A minibinder for an Arenibacter lipocalin-like protein

The target is a lipocalin-like domain-containing protein from Arenibacter, possibly just one domain of it. Its site combines strands bearing aromatic and aliphatic side chains with neighboring loops that offer exposed backbone and acidic groups.

Target sequence: MLYIMKQLTYVFVLFLLSCGKDEDTLPLITNELLGKWQLEATKISPGDIVENWTTVMNGPIFEFKANGSYTHNEKACGGIVNGIYSTNESVLTLRYHCENNAIETNFNMSFAEGRLILSNVGCIEECSYKYRKME

Starting binder, 75 residues: GEAVFERFKRRLREKIPDASDEDVRAHFRVERAVLRAPDRPTPLSPLQAFLEANEEVAGGNERAREIIERLFYPR

Predicted structure:
């Protein structure tokens, strides 16, 4: 009786440890997001059809870290933004504080040709940002 | 043009099915004001930009504010 219970406990713990290796079951989009991404182009339609990307020189940089944190080096909010991110299917959610205000921003995200494309979920027209992967 | 507005109306109502014609016109003005701003390529504060534009071009309409918030905070 006692040795059988110890064996079941050990097997159960091993299964939990094996389930901890969820890298194969995690969405590929989340793994692909990790790292540094520099804004290289925008596609923003102010009521007209916009067919081409507009190049951005020296665009801001996102860094998405494995611990669920991110940084963005844009001067909005007075400097580098530090926050947390999460993904659900193809939606990227960013949360941060600007002064005492909690801010949440949501994007539809996709990956194409080695680029990350983020589109604000709140825009009805085209509001898209294309990022190049950095080293 | 008229084709641009009709596409906008269709897309808005896909997300806000109860948007009236007045709601659609107000949001069209708001979004156009935001997207035509000369400093528009910042992705981190679009909600605030929309809310500020609502004050400027739609008089701070409460219904229009509600629609903006529903679009930026999906459930």
């Amino acid at each position: 009786m006692l040795y059988i219970m110890k064996q079941l406990t050990y097997v159960f713990v091993l299964f939990l440890l094996s389930c901890g290796k969820d890298e194969d079951t995690l969405p590929l989009i989340t793994n692909e997001l990790l790292g540094k991404w520099q804004l290289e182009a925008t596609k923003i339609s102010p009521g007209d059809i916009v067919e081409n990307w507009t190049t951005v020189m020296n665009g801001p940089i996102f860094e998405f870290k494995a611990n669920g944190s991110y940084t963005h080096n844009e001067k909005a909010c007075g400097g580098i933004v530090n926050g947390i991110y999460s993904t659900n299917e193809s939606v990227l959610t960013l949360r941060y504080h600007c002064e005492n205000n909690a801010i949440e921003t949501n994007f539809n995200m996709s990956f194409a040709e080695g680029r990350l494309i983020l589109s604000n979920v709140g825009c009805i027209e085209e509001c898209s940002y294309k990022y190049r992967k950095m080293e | 043009g008229e084709a641009v507005f009709e596409r906008f109306k269709r897309r808005l109502r896909e997300k806000i099915p109860d948007a009236s014609d007045e709601d659609v016109r107000a949001h069209f003005r708001v979004e156009r004001a935001v997207l035509r701003a000369p400093d528009r390529p910042t992705p981190l504060s679009p909600l605030q930009a929309f809310l500020e534009a609502n004050e400027e071009v739609a008089g701070g309409n409460e219904r229009a504010r509600e629609i903006i918030e529903r679009l930026f905070y999906p459930r």

At the outset, binder helices 1, 2 and 4 gather around the target loop from Val121 to Glu125, while helix 3 rests on the strands. All structures here are computed, so every effect on binding is a prediction rather than a measurement. Each design is compared with the baseline, the best design so far.

The first design combines Arg40Ala and Leu71Tyr, and its predicted hold on the target is far looser. In the baseline, binder Arg40 touches target Ile44, and binder Leu71 sits against target Gly122 and Ile124. Alanine shortens one side chain and tyrosine may crowd the loop, but the variant has no reliable placement, and neither change can be singled out.

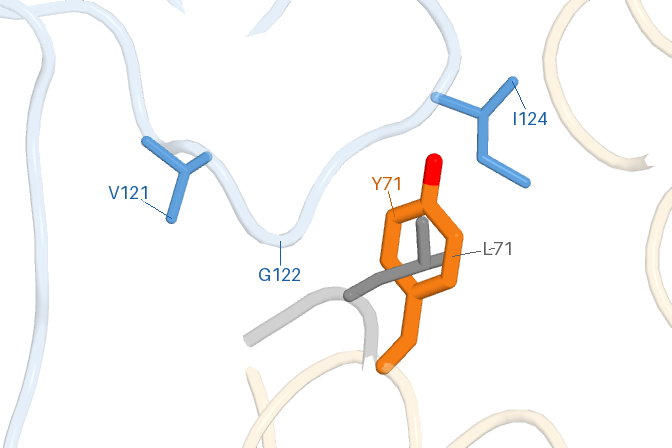
Leu71Tyr near target Val121, Gly122 and Ile124, with the old side chain gray, the new one orange and target residues blue. Each close-up shows one of several predicted models, with close polar atoms joined by dashes; only those that persist from model to model count as bonds in the text.

If Glu31Ser and Leu71His are introduced, binding is expected to weaken greatly. Binder Glu31, on helix 2, hydrogen-bonds to the backbone of target Ile124 and Glu125. Serine may be too short for this, and histidine too polar to replace leucine, though the modelled complex is too uncertain to tell.

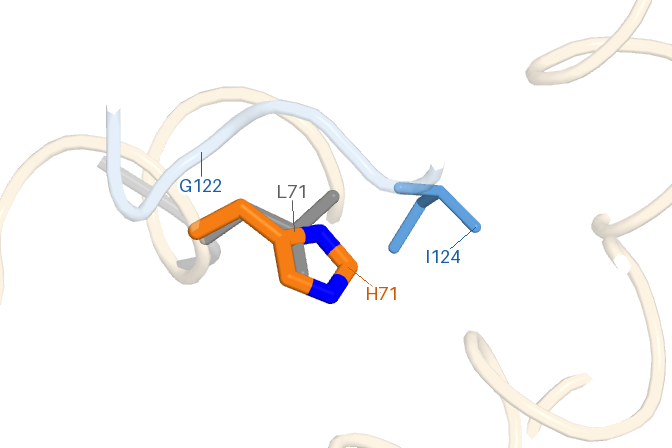
Leu71His, overlaid on the baseline pose, near target Gly122 and Ile124.

In the Phe8Leu variant, the predicted interaction is much weaker. Binder Phe8, on helix 1, lies against target Ile124 and Glu125. The variant cannot be placed with confidence, but leucine plausibly covers less of this loop than the ring does.

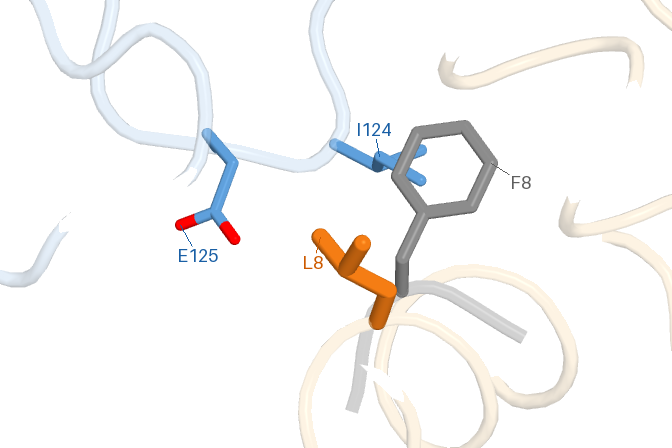
Phe8Leu beside target Ile124 and Glu125.

For Leu12Glu, computed affinity falls far below the baseline. Binder Leu12, one helical turn along, also touches target Ile124. No dependable pose emerges, perhaps because burying a carboxylate against a hydrocarbon side chain is costly.

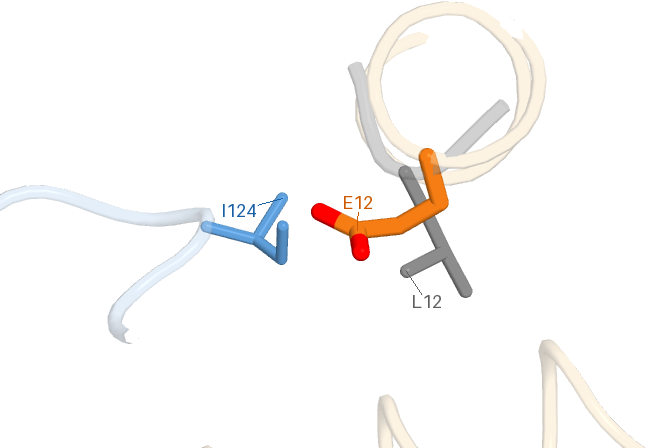
Leu12Glu, overlaid on the baseline pose, beside target Ile124.

With Glu31Tyr, the predicted hold is looser. Tyrosine keeps the hydrogen bond to target Glu125's backbone but loses the one to Ile124, along with contact with target Cys123. Binder Leu35 and Arg36 also lose packing, suggesting that the ring displaces helix 2.

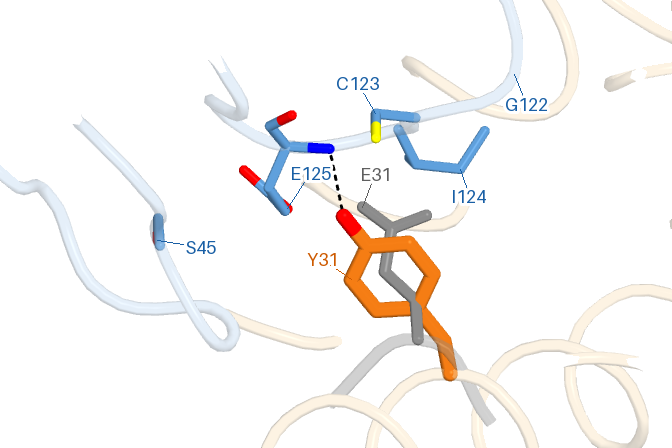
Glu31Tyr among target Ser45 and Gly122 through Glu125.

If Thr42Pro enters the binder loop before helix 3, binding is expected to weaken. Proline touches target Tyr129 but gives up threonine's hydrogen bond to target Glu74. Neighboring binder Pro43 leaves target Phe107 and Tyr129, possibly because consecutive prolines constrain the backbone.

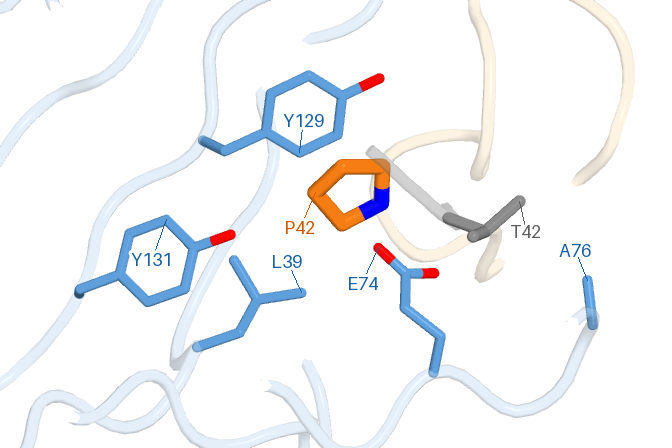
Thr42Pro near target Glu74, Ala76 and Tyr129.

In the variant with Lys15Arg and Leu47Pro, the modelled interaction is strengthened. Arginine, like lysine, hydrogen-bonds from helix 1 to the backbone of target Val121, and neither residue at binder position 47, in helix 3, makes a lasting contact. The contacts do not explain the gain. Both changes join the baseline.

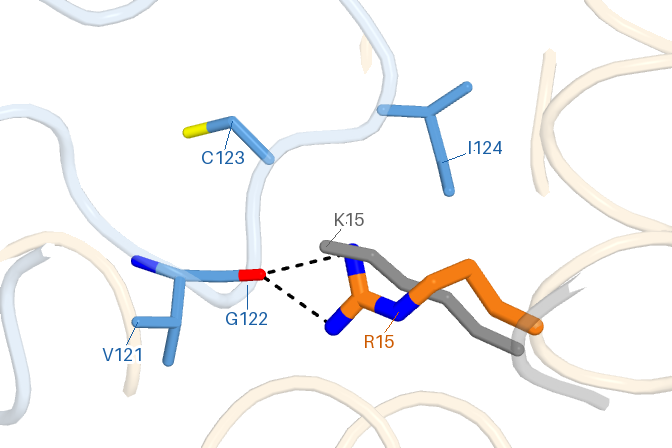
Lys15Arg beside target Val121 through Ile124.

For Glu31Trp with Pro41Val, predicted affinity declines. Tryptophan still lies against target Cys123 through Glu125 but makes neither of glutamate's hydrogen bonds. In the binder loop, valine touches target Ile44 but lacks proline's backbone hydrogen bond to target Tyr129. Either loss could matter.

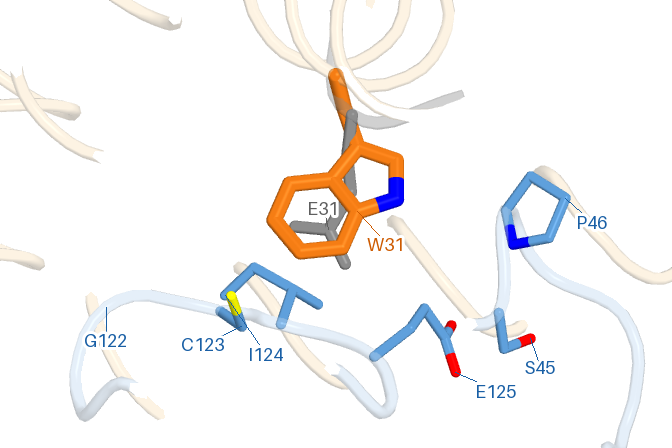
Glu31Trp among target Ser45, Pro46 and Gly122 through Glu125.

Phe50Asp loosens the predicted hold. Binder Phe50, on helix 3, covers target Cys123, whereas aspartate finds no consistent partner. A short, charged side chain seems a poor match for this sulfur-containing patch.

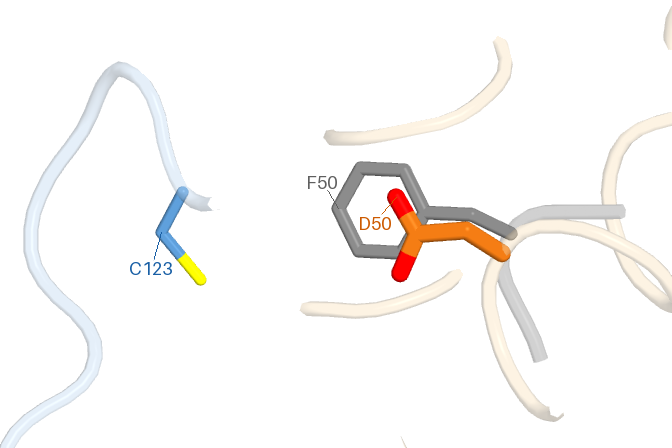
Phe50Asp near target Cys123.

If Pro74Ser is introduced, binding is expected to stay about the same. The binder's tail trades packing against target Val121 for a backbone hydrogen bond to target Asn106, while binder Phe72 loses its own bond to that residue. These shifts may cancel, and the baseline keeps proline.

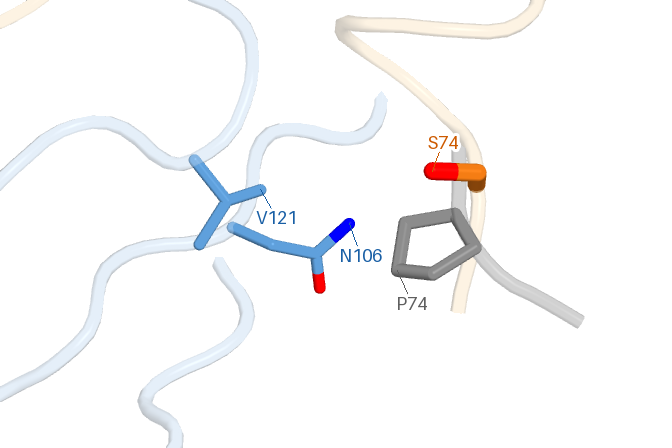
Pro74Ser near target Asn106 and Val121.

In the Thr42Arg variant, the predicted interaction is stronger. Binder residue 42 still touches target Glu74, though it loses the hydrogen bond there and gains a backbone one to target Tyr129. Positive charge near the glutamate may help, although no salt bridge appears in this model. Arg42 is carried forward.

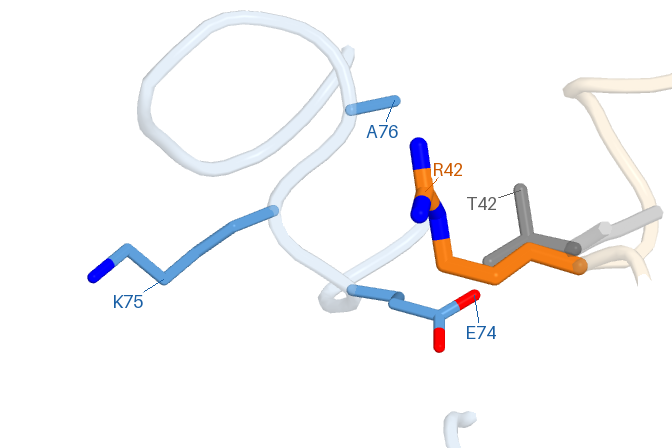
Thr42Arg beside target Glu74, Lys75 and Ala76.

For Leu44Phe, computed affinity drops below the baseline. Binder Leu44, on helix 3, nestles among target Phe62, His72 and Val81. Phenylalanine instead meets target Asn120, Cys123 and Tyr129, and binder Pro41 and Arg42 lose contacts. The rigid ring apparently fits leucine's pocket poorly.

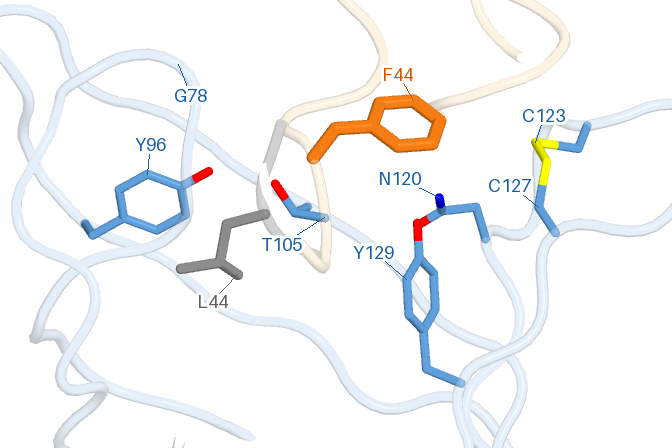
Leu44Phe with target Tyr96, Thr105, Asn120, Cys123 and Tyr129.

Together, Arg7Pro and Phe72Tyr make the predicted hold far looser. Binder Arg7 forms salt bridges with target Asp48 and Glu125 and a hydrogen bond to target Gly47's backbone. Proline loses these and may distort helix 1. On helix 4, tyrosine adds hydrogen bonds to the backbone of target Gly122 and Cys123, but its separate effect is unknown.

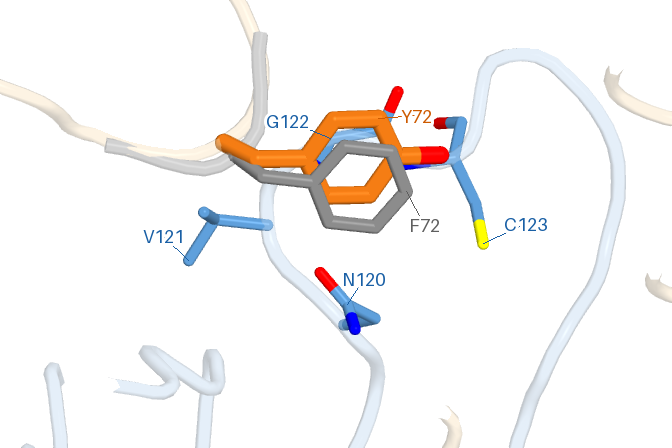
Phe72Tyr beside target Asn120 through Cys123.

If Glu31Arg is introduced, binding is expected to weaken sharply. Arginine bonds to the backbone of target Ser45 instead of that of Ile124 and Glu125. As a hydrogen-bond donor, it presumably cannot replace a carboxylate that accepts bonds from backbone amides.

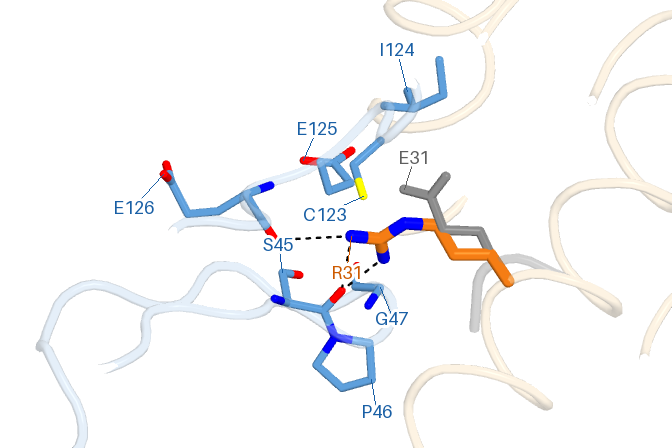
Glu31Arg near target Ser45, Ile124 and Glu125.

In the binder's Pro46Val variant, the modelled interaction is strengthened. Both residues touch target Asn120, but binder Pro43 now gains a backbone hydrogen bond to it and contact with target Phe107, while binder Arg32 pairs with target Asp48. Removing proline's constraint may let helix 3 settle better. Val46 joins the baseline.

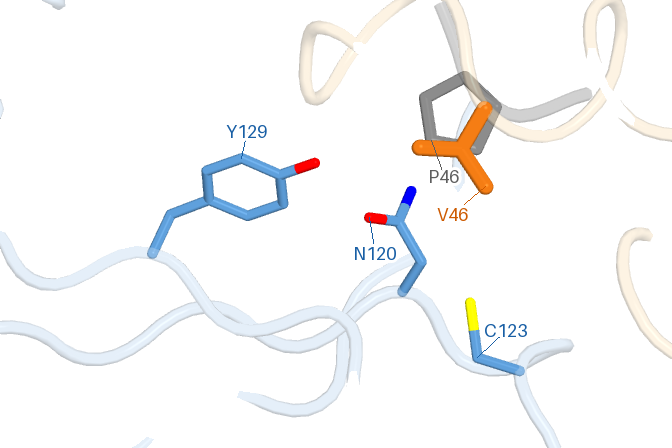
Pro46Val near target Asn120, Cys123 and Tyr129.

For Arg40Ile with Leu71Val, predicted affinity declines. Isoleucine rests against target Ile44, which arginine only grazes in this baseline, while valine keeps target Gly122 but no longer reaches Ile124. That shorter reach could matter, but the changes are not tested separately.

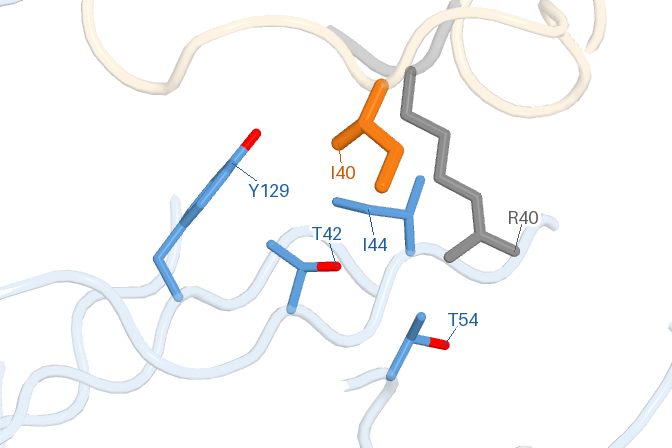
Arg40Ile near target Thr42, Ile44 and Tyr129.

With Leu35Lys and Leu44Met, the predicted hold is about as tight as before. On helix 2, lysine retains much of leucine's packing and adds hydrogen bonds to the backbone of target Ser45, Glu125 and Glu126. Flexible methionine stays in the strand pocket, gaining target Tyr70 but losing Val81, Phe107 and the backbone bond to Thr105. The effects may offset each other, and neither change is kept.

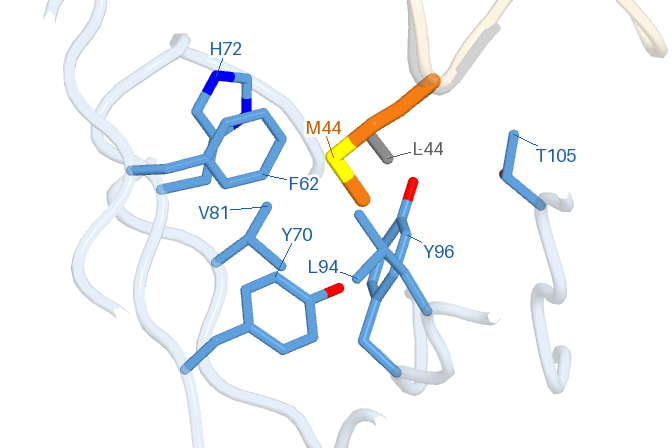
Leu44Met among target Phe62, Tyr70, His72, Val81, Leu94 and Tyr96.

If Arg42Asn is introduced, binding is expected to change little. Asparagine loses the salt bridge that arginine now makes with target Glu74, yet still touches that residue and bonds to target Lys75's backbone. Charge therefore seems dispensable here. The baseline keeps arginine.

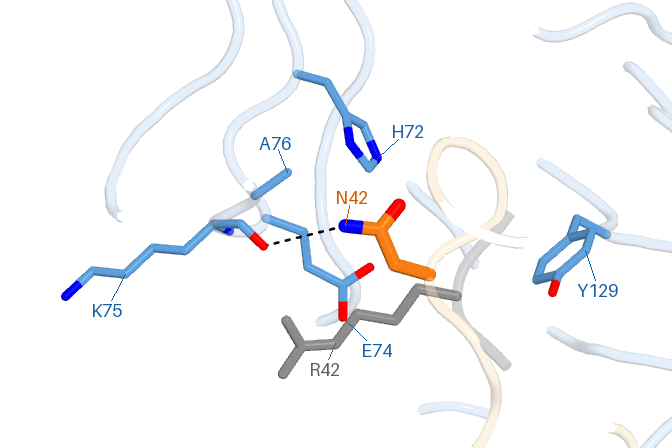
Arg42Asn near target His72, Glu74 and Lys75.

The best design overall carries Lys15Arg, Thr42Arg, Pro46Val and Leu47Pro. Its interface is modelled with confidence, and it is predicted to bind far better than the starting binder.

Final sequence: GEAVFERFKRRLRERIPDASDEDVRAHFRVERAVLRAPDRPRPLSVPQAFLEANEEVAGGNERAREIIERLFYPR

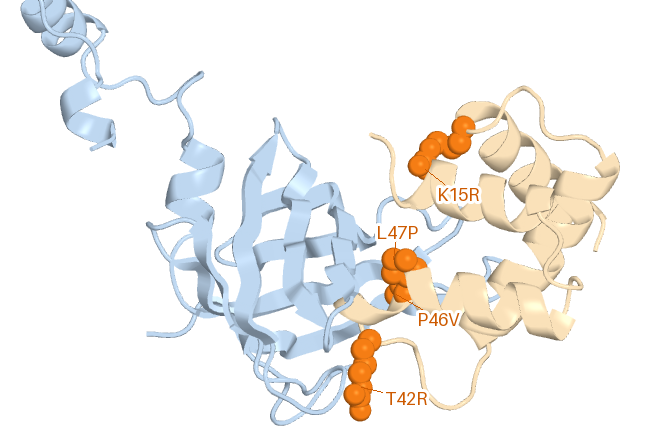
The final complex, with the target pale blue, the binder pale orange and side chains that differ from the start as orange spheres.

The predictions favor a binder that surrounds target Ile124 with nonpolar side chains, here Phe8, Leu12 and Leu71, although Leu71 is only changed in pairs. They favor binder Glu31 for bonding to that loop's backbone and Phe50 for covering target Cys123. Around this core, binder Arg7 and Arg11 pair with target Glu125, and binder Arg32 and Arg36 with target Asp48.

On the strands, the models prefer leucine at binder position 44, with methionine tolerated alongside Lys35, and valine over proline at 46. Binder position 42 suits a polar residue, arginine or asparagine, that reaches target Glu74 and Lys75, while binder Arg15 and Pro47 are supported only as a pair. In the binder, the predictions argue against aromatic or positive residues at 31, leucine at 8, acids at 12 or 50, phenylalanine at 44, and proline at 42 or, less certainly, at 7.